# Editing a minibinder against an exonuclease domain

The target is an exonuclease domain-containing protein.

Target sequence: MNRFAVIDTETTWGDAVMSVGIVIADAVTFELIDKRYYILMPFKDHGGMYTDALYANGIKPDLECSREQAMADLTDFLSNHGATAMFAYNAAFDCRHLPELNHLDWYDIMKVAAYRQHNSSIPDCADCYGTGRLKRGYGVESIYRMLSKERQYCELHNALTDAIDELMIMKLLDHEIDKYTLARI

Starting binder: MEEVFQSFVRAARENTPELSPEEAREEIEFLFKKLEKFLREEQGFNDEQVRRFKERVLRELAK

Structure prediction before any mutation:
């Protein structure tokens, strides 16, 4: 594996995908190589918890288009970068929402980031389930704050910036990419 | 509203696959707080409607 993708989706309360953010990273250095952001239309029947974040901080999509067009562009984007490994935070969620990509290999960042066995920054006093998973504070915002020590960090819940932040979580965990074999879904 | 119900049930299962029934209930209660706000504030649910929705969710997840 020379390159991998980190992907994030934002959905309506009715489980329709509103947006997709994706980054391509180097599998050795974890440096960001390229990125794309899609807003999918139509989706606005219910909206979702984070509809207001779609254009946060002046972020513009590379495409604002139909799901069909977005998924075609995304497929070409992945192919052009040779990226066949998909990483997501709670990856079963994103994989289920993107069946067009279910033929790729999927890895769950949360299986590393939110588990005492794999994240040495989790305090000894933290409350965990028997599996080692944090009972609370297992989400992107809390884990990013923990690893970066940037206590004022706020997750935007924009699919592109969240994908970038999830890549940073992987970088800060400082494991080799092969560690994530345990997180394959 | 059926889509919202099914969406929450799927998400809750994804968050609790390794948990005992008691641990799963604890986690589901936590996750439901976000949905409860939506039901009350955007869908106009009263207390009874919220309780019935949550009870339905818990029954489905117990299967």
């Amino acid at each position: 594996m020379n390159r991998f993708a980190v992907i994030d989706t934002e959905t309506t309360w009715g489980d329709a995908v509103m947006s997709v953010g994706i980054v391509i990273a180097d599998a050795v250095t974890f440096e960001l190589i390229d990125k794309r952001y899609y807003i999918l239309m139509p989706f606005k029947d219910h909206g979702g918890m984070y509809t207001d974040a779609l254009y946060a901080n002046g972020i513009k999509p590379d495409l604002e288009c139909s799901r069909e067009q977005a998924m075609a562009d995304l497929t070409d984007f992945l192919s052009n970068h040779g990226a066949t490994a998909m990483f997501a935070y709670n990856a079963a969620f994103d994989c289920r929402h993107l069946p067009e990509l279910n033929h790729l290999d999927w890895y769950d960042i949360m299986k590393v980031a939110a588990y005492r066995q794999h994240n040495s920054s989790i305090p000894d006093c933290a409350d965990c389930y028997g599996t080692g998973r944090l009972k609370r504070g297992y989400g992107v915002e809390s884990i990013y704050r923990m690893l970066s020590k940037e206590r004022q960090y706020c997750e935007l819940h924009n699919a592109l910036t969240d994908a970038i932040d999830e890549l940073m979580i992987m970088k800060l965990l400082d494991h080799e990419i092969d560690k994530y074999t345990l997180a394959r879904i | 509203m059926e889509e919202v119900f099914q969406s929450f049930v799927r998400a809750a299962r994804e968050n609790t696959p390794e948990l005992s029934p008691e641990e799963a209930r604890e986690e589901i209660e936590f996750l439901f707080k976000k949905l409860e706000k939506f039901l009350r504030e955007e869908q106009g649910f009263n207390d009874e409607q919220v309780r019935r929705f949550k009870e339905r969710v818990l029954r489905e997840l117990a299967k």

All structures and binding effects described here come from prediction, not measurement.

## Contacts along the binder's helices and loop

Q: In trial 1, how do the binder edits p.Val4Thr and p.Glu27Ile affect predicted affinity?

A: It falls sharply, and the starting design remains the incumbent, the best so far. Binder Val4 rests against the target's Trp13, while binder Glu27 forms salt bridges with target Arg133 and Arg136 and hydrogen bonds with Tyr129 and Tyr138. Isoleucine can make neither kind of bond, and threonine is more polar than valine. Either change may matter, but the variant cannot be placed reliably.

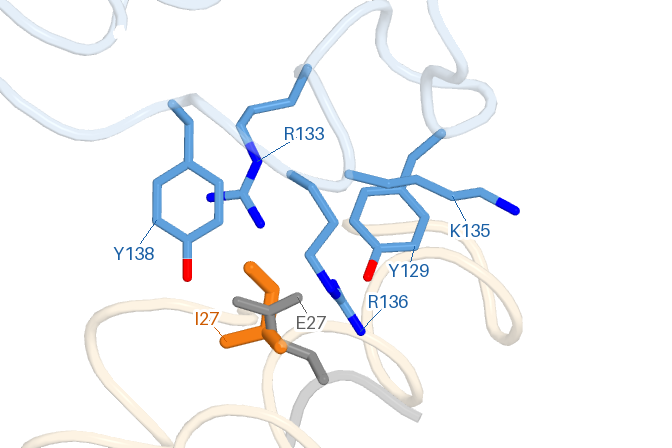
The p.Glu27Ile edit, laid onto the earlier pose near target Tyr129, Arg133, Arg136 and Tyr138, with the old side chain gray, the new one orange and target residues blue. Here and below, any dashes link polar atoms that lie close in one sampled model; a bond that most other predictions lack is treated as absent in the text.

Q: Would trial 2, p.Glu14Ser with p.Phe38Gln, likely compromise the binder's hold?

A: Yes, severely, by prediction, so the incumbent stays. In the first helix, binder Glu14 lies against target Ala92 and Phe93 and pairs with Arg96. In the second, binder Phe38 meets target Trp13. Serine is short and glutamine is not aromatic, so both sites plausibly lose packing, though no dependable pose confirms this.

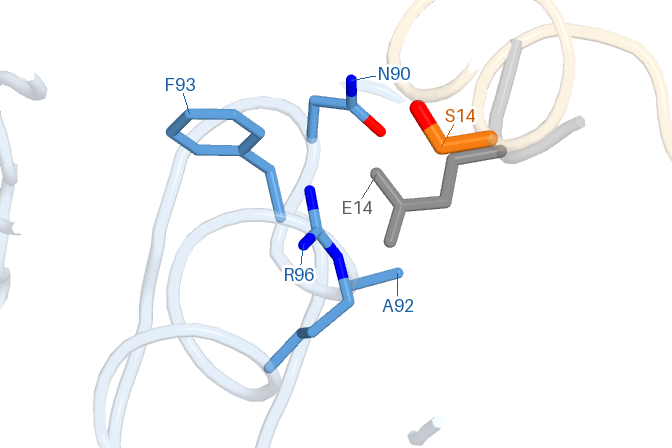
The p.Glu14Ser edit beside target Ala92, Phe93 and Arg96.

Q: Would the binder bind better or worse after trial 3's p.Glu3Leu, p.Arg10Tyr and p.Phe38Pro?

A: Worse, the prediction says, and the edits are dropped. Binder Glu3 only grazes target Trp13 and Gly14, but binder Arg10 has a salt bridge to target Asp15 that tyrosine cannot keep. Proline removes the ring at position 38 and may bend the helix. The new contacts are uncertain.

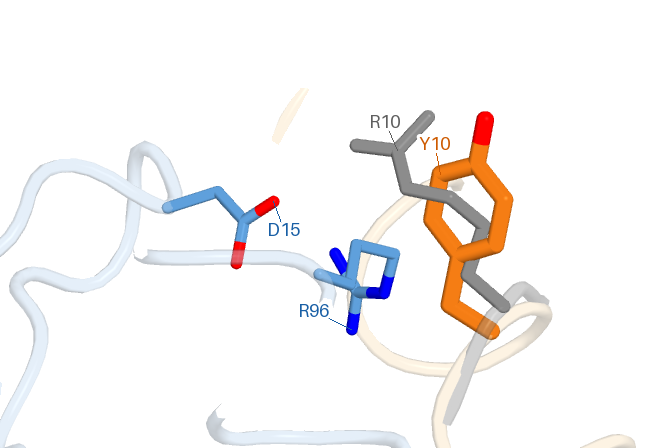
The p.Arg10Tyr edit beside target Asp15 and Arg96.

Q: Could you check whether trial 4, p.Leu19Phe with p.Phe30Asp, gives the target a stronger partner than the incumbent?

A: No, a far weaker one is predicted, and it is set aside. Leu19, in the binder's loop, leans on target Tyr129, and binder Phe30 lies against target Arg136. Aspartate might seem a natural match for arginine, but it gives up a broad packing surface, while phenylalanine may crowd the loop. No convincing complex emerges to test either idea.

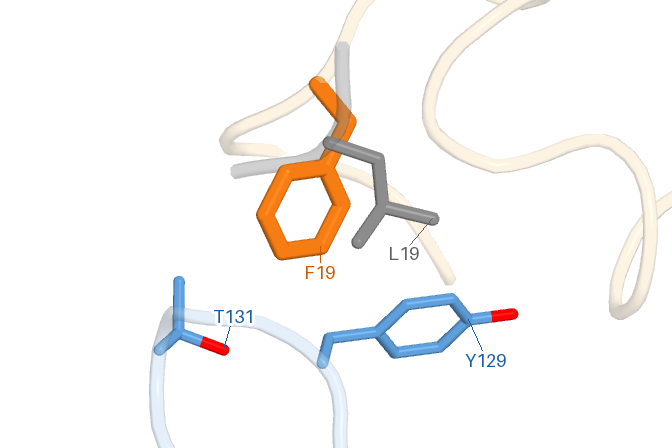
The p.Leu19Phe edit, overlaid on the earlier pose near target Tyr129 and Thr131.

Q: Does trial 5, p.Glu14Ile with p.Lys34Pro, leave binding intact?

A: Yes, predicted binding improves, and this becomes the incumbent. Binder Ile14 keeps the contact with target Ala92 but loses those with Phe93 and Arg96. Binder Pro34 touches target Met49, as lysine did, and binder Asn15 gains a hydrogen bond to target Asn90. A nonpolar side chain may suit Ala92, or proline may reshape the second helix; their shares cannot be separated.

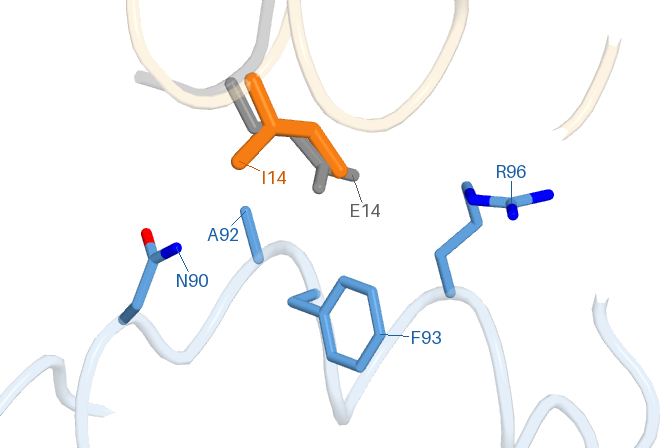
The p.Glu14Ile edit among target Asn90, Ala92, Phe93 and Arg96.

## Around the target's Asp15, Tyr129 and Trp13

Q: In trial 6, what do p.Ser7Arg, p.Arg10Glu and p.Pro34Val do to affinity?

A: Predicted affinity drops steeply, leaving the incumbent in place. Binder Ser7 hydrogen-bonds to target Asp15, and binder Arg10 pairs with the same acid. Glutamate could repel it, and arginine may be too bulky at position 7. With the pose unresolved, valine's fit against target Met49 is unknown.

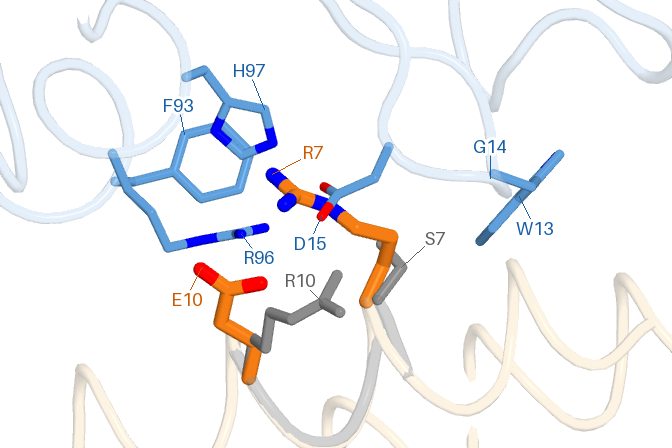
The p.Ser7Arg and p.Arg10Glu edits, set on the earlier pose near target Asp15 and Arg96.

Q: Would trial 7's p.Glu23Phe, p.Glu26Gln and p.Gln43Thr likely loosen the binder's grip?

A: Yes, the modelled grip is much looser, and none is kept. In the binder's second helix, Glu23 rests on target Tyr129, while Glu26 and Gln43 merely brush target Arg136 and His46, respectively. Removing acids near the target's arginines could weaken attraction, but these modest contacts do not explain why the variant finds no credible pose.

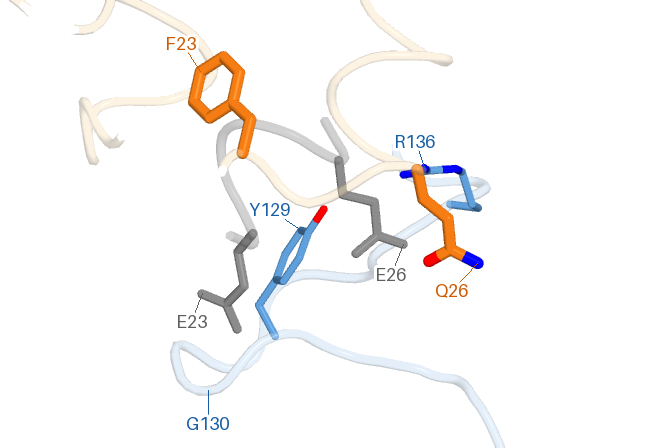
The p.Glu26Gln and p.Glu23Phe edits, overlaid on the earlier pose near target Tyr129 and Arg136.

Q: Is binding better or worse after p.Leu19Pro, p.Glu26His and p.Pro34Tyr in trial 8?

A: Much worse, according to the model, so the incumbent stands. Proline constrains the binder's loop where Leu19 meets target Tyr129, histidine removes an acid near target Arg136, and tyrosine adds bulk beside target Met49. Any of these could disturb the fit; the variant's own placement is unclear.

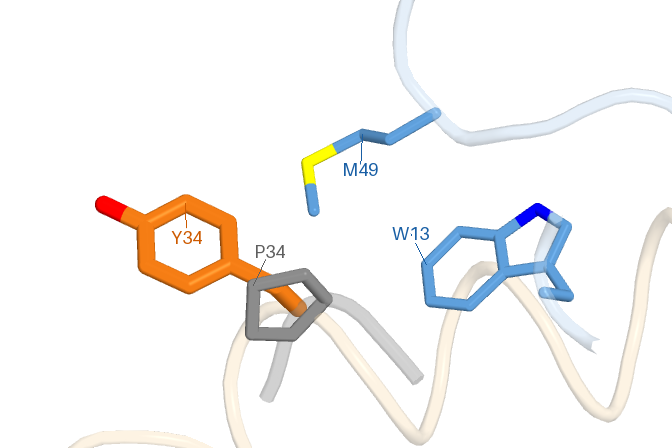
The p.Pro34Tyr edit, laid onto the earlier pose near target Trp13 and Met49.

Q: Could you check whether p.Glu18Gln and p.Phe38Tyr make a stronger partner in trial 9?

A: No, the computed partner is far weaker and is discarded. Glu18, in the binder's loop, forms a salt bridge with target Lys111 and touches Thr131; glutamine keeps the shape but loses the charge. Binder Phe38 sits against target Trp13 and His46, where an added hydroxyl may not fit. The edits are small, yet no trustworthy pose remains.

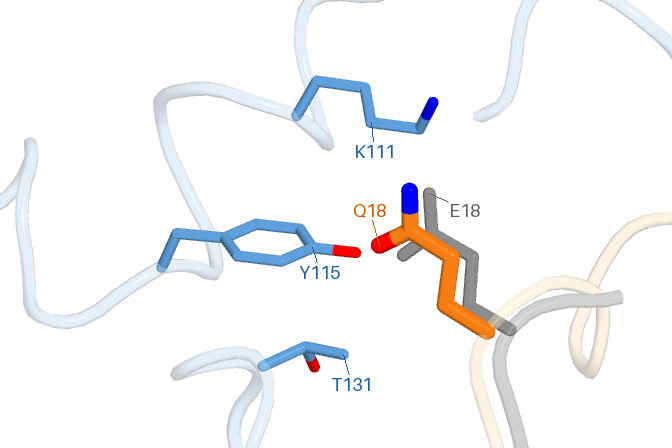
The p.Glu18Gln edit beside target Lys111, Tyr115 and Thr131.

Q: Does binding survive trial 10's p.Arg10Gln and p.Glu26Lys intact?

A: No, it is predicted to suffer badly, and the incumbent is unchanged. Glutamine cannot sustain binder Arg10's salt bridge with target Asp15, and lysine puts a positive charge near target Arg136. Electrostatics is a plausible cause, although the complex is too uncertain to show it.

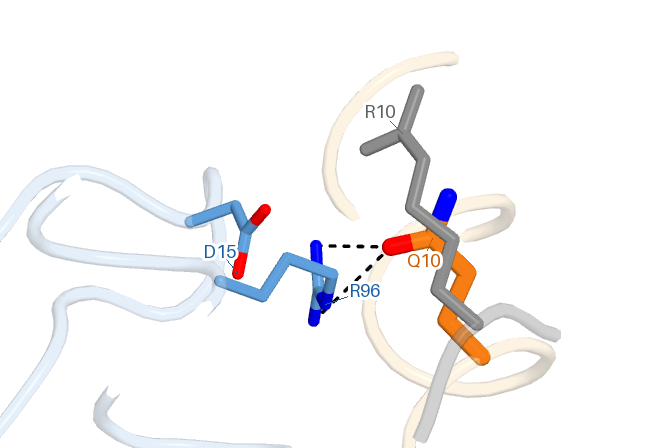
The p.Arg10Gln edit beside target Asp15 and Arg96.

Q: How does affinity respond to p.Val4Phe and p.Phe38Tyr in trial 11?

A: It declines greatly in the prediction, so neither edit carries forward. Binder Val4 and Phe38 both contact target Trp13, and enlarging them together may overfill that space. No reliable pose is found. Tyr38 has now appeared in two much weaker variants, which makes it suspect, though it is never tested alone.

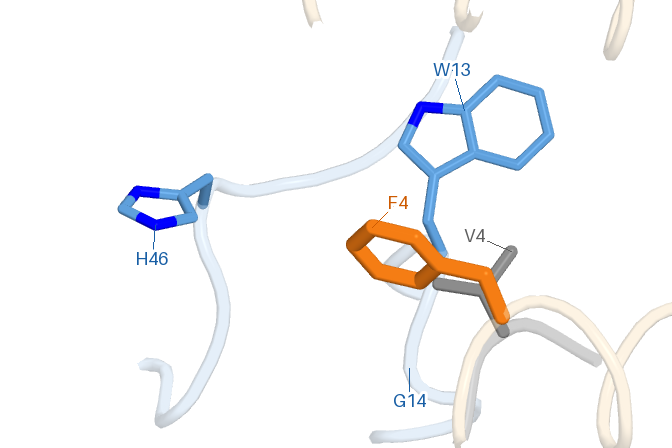
The p.Val4Phe edit beside target Trp13, Gly14 and His46.

## Around the target's Phe93, Arg96 and Tyr138

Q: Would trial 12, p.Ser7Gly with p.Asn15Leu, likely compromise the hold?

A: Unlikely; the hold is predicted to tighten, making this the new incumbent. Binder Gly7 gives up serine's hydrogen bond to target Asp15 and now scarcely reaches it. Binder Leu15 loses asparagine's bond to target Asn90, but a backbone hydrogen bond links it to target Arg133. Binder Glu3 also settles against target Gly14, and binder Ala11 against target Phe93. The helix may be seating more closely, repaying the lost bonds.

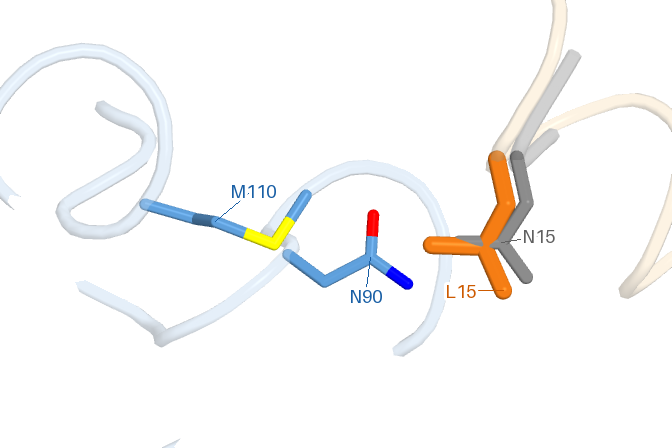
The p.Asn15Leu edit beside target Asn90 and Met110.

Q: Would the binder fare better or worse with trial 13's p.Ala11Pro and p.Glu27Trp?

A: Far worse, the model suggests, and the incumbent stays. Proline may kink the helix where binder Ala11 meets target Phe93. Tryptophan, like isoleucine earlier, cannot reproduce binder Glu27's network with target Tyr129, Arg133, Arg136 and Tyr138. The variant's binding position is unresolved.

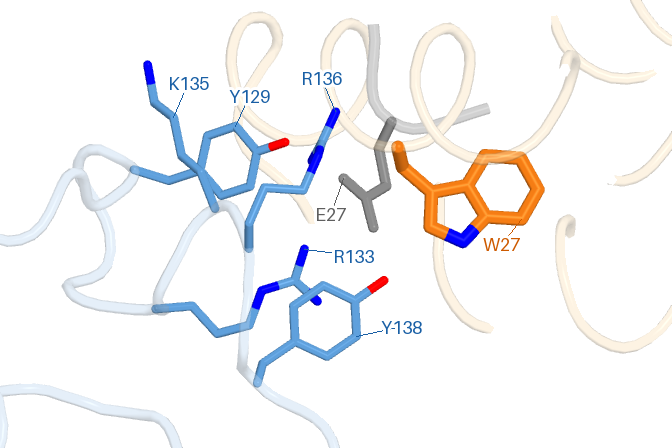
The p.Glu27Trp edit, set on the earlier pose among target Tyr129, Arg133, Arg136 and Tyr138.

Q: Could you check whether trial 14's p.Glu3Gln, p.Val4Ala and p.Leu31Glu give the target a stronger partner?

A: No, a much weaker one is expected, and it is not kept. Binder Gln3 still touches target Gly14 and removes a like charge near Asp45, while binder Glu31 turns a faint contact with target Tyr138 into a hydrogen bond. However, binder Ala4 hardly reaches target Trp13, and binder Leu15 loses its backbone bond to target Arg133. Those losses, or the cost of taking glutamate out of water, may outweigh the gains.

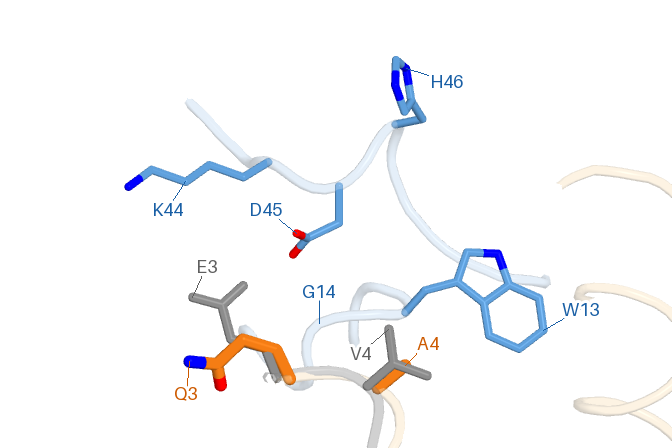
The p.Glu3Gln and p.Val4Ala edits near target Trp13, Gly14 and Asp45.

Q: Do p.Arg10Lys, p.Ala11Asp and p.Phe30Tyr leave binding intact in trial 15?

A: Yes, and modelled binding improves, so all three enter the incumbent. Binder Lys10 stays against target Arg96 but loses the salt bridge to Asp15. Binder Asp11 keeps the contact with target Phe93 and forms a salt bridge with Arg96, despite lying near the like-charged Asp15. Binder Gly7 gains a backbone hydrogen bond to target Arg96, and binder Tyr30 still lies along target Arg136. Engaging Arg96 may drive the gain, but no edit is isolated.

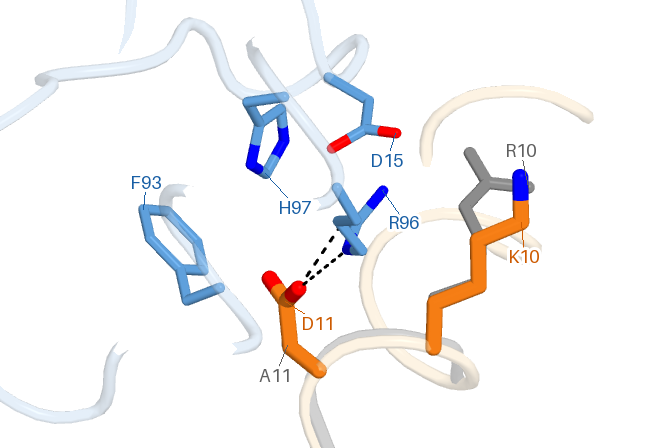
The p.Arg10Lys and p.Ala11Asp edits among target Asp15, Phe93 and Arg96.

Q: In trial 16, what is the effect of p.Asp11Tyr, p.Ile14Val and p.Leu31Phe on affinity?

A: A large decrease is computed, and the edits are abandoned. Tyrosine forfeits binder Asp11's salt bridge with target Arg96. Valine shortens binder Ile14, which in the incumbent touches both target Ala92 and Phe93, and phenylalanine adds bulk near target Tyr138. Without a firm pose, the cause stays open.

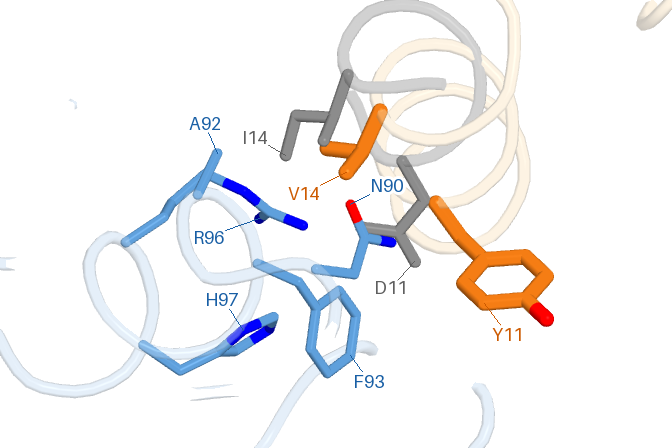
The p.Ile14Val and p.Asp11Tyr edits near target Ala92, Phe93 and Arg96.

Q: Would trial 17, p.Gly7Asp with p.Ile14Tyr, likely weaken the hold?

A: Yes, greatly, in the prediction, and the incumbent remains. Binder Asp7 adds a salt bridge to target Arg96 and a hydrogen bond to His97, but presses against the like-charged Asp15. Binder Tyr14 leaves target Phe93, reaches Asn90, Lys111 and Ile185, and hydrogen-bonds to Asp108. Binder Tyr30 gains contact with target Tyr138, while binder Glu3 slips off target Gly14. Repulsion or a displaced helix may be responsible; the added contacts alone do not explain the result.

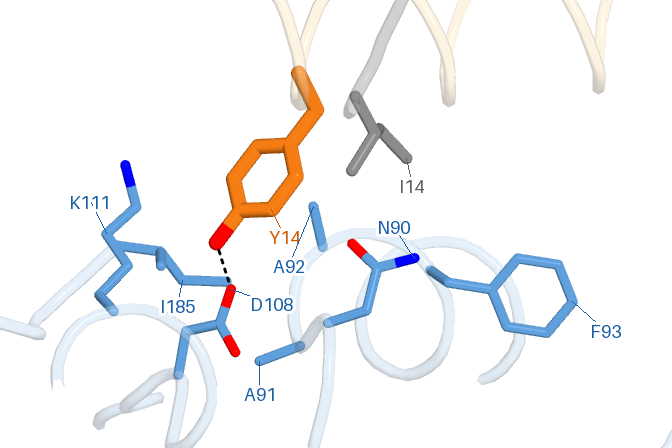
The p.Ile14Tyr edit among target Asn90, Ala92, Asp108, Lys111 and Ile185.

## What this target wants from a binder

The best design comes from trial 15 and carries p.Ser7Gly, p.Arg10Lys, p.Ala11Asp, p.Glu14Ile, p.Asn15Leu, p.Phe30Tyr and p.Lys34Pro. Its interface is modelled with confidence, and its predicted binding is far better than the starting design's.

Final binder: MEEVFQGFVKDARILTPELSPEEAREEIEYLFKPLEKFLREEQGFNDEQVRRFKERVLRELAK

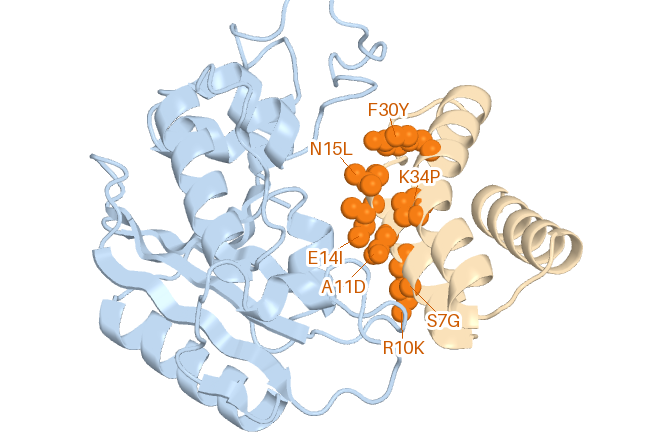
The final complex, with the target pale blue, the binder pale orange and side chains that differ from the start as orange spheres.

Because every trial combines edits, these preferences are inferences. In the binder's first helix, the predictions favor a tiny residue at position 7, a basic one at 10, and an acid at 11 facing target Arg96. They favor medium-sized aliphatic residues next: Ile14 against target Ala92 and Phe93, and Leu15 against target Asn90 and Met110.

In the loop and second helix, they favor keeping Glu18 for target Lys111 and Tyr115, Leu19 and Glu23 for target Tyr129, and Glu27 for the target's cluster of arginines and tyrosines. An aromatic ring at 30 suits target Arg136, proline at 34 is accommodated beside target Met49, and binder Leu35 and Phe38 cover target Trp13.

The predictions discourage removing the acids at binder positions 11, 18 and 27, replacing Val4 or Phe38, enlarging position 7 or 14, and placing a positive charge at 26. New hydrogen bonds and salt bridges do not by themselves ensure better predicted binding.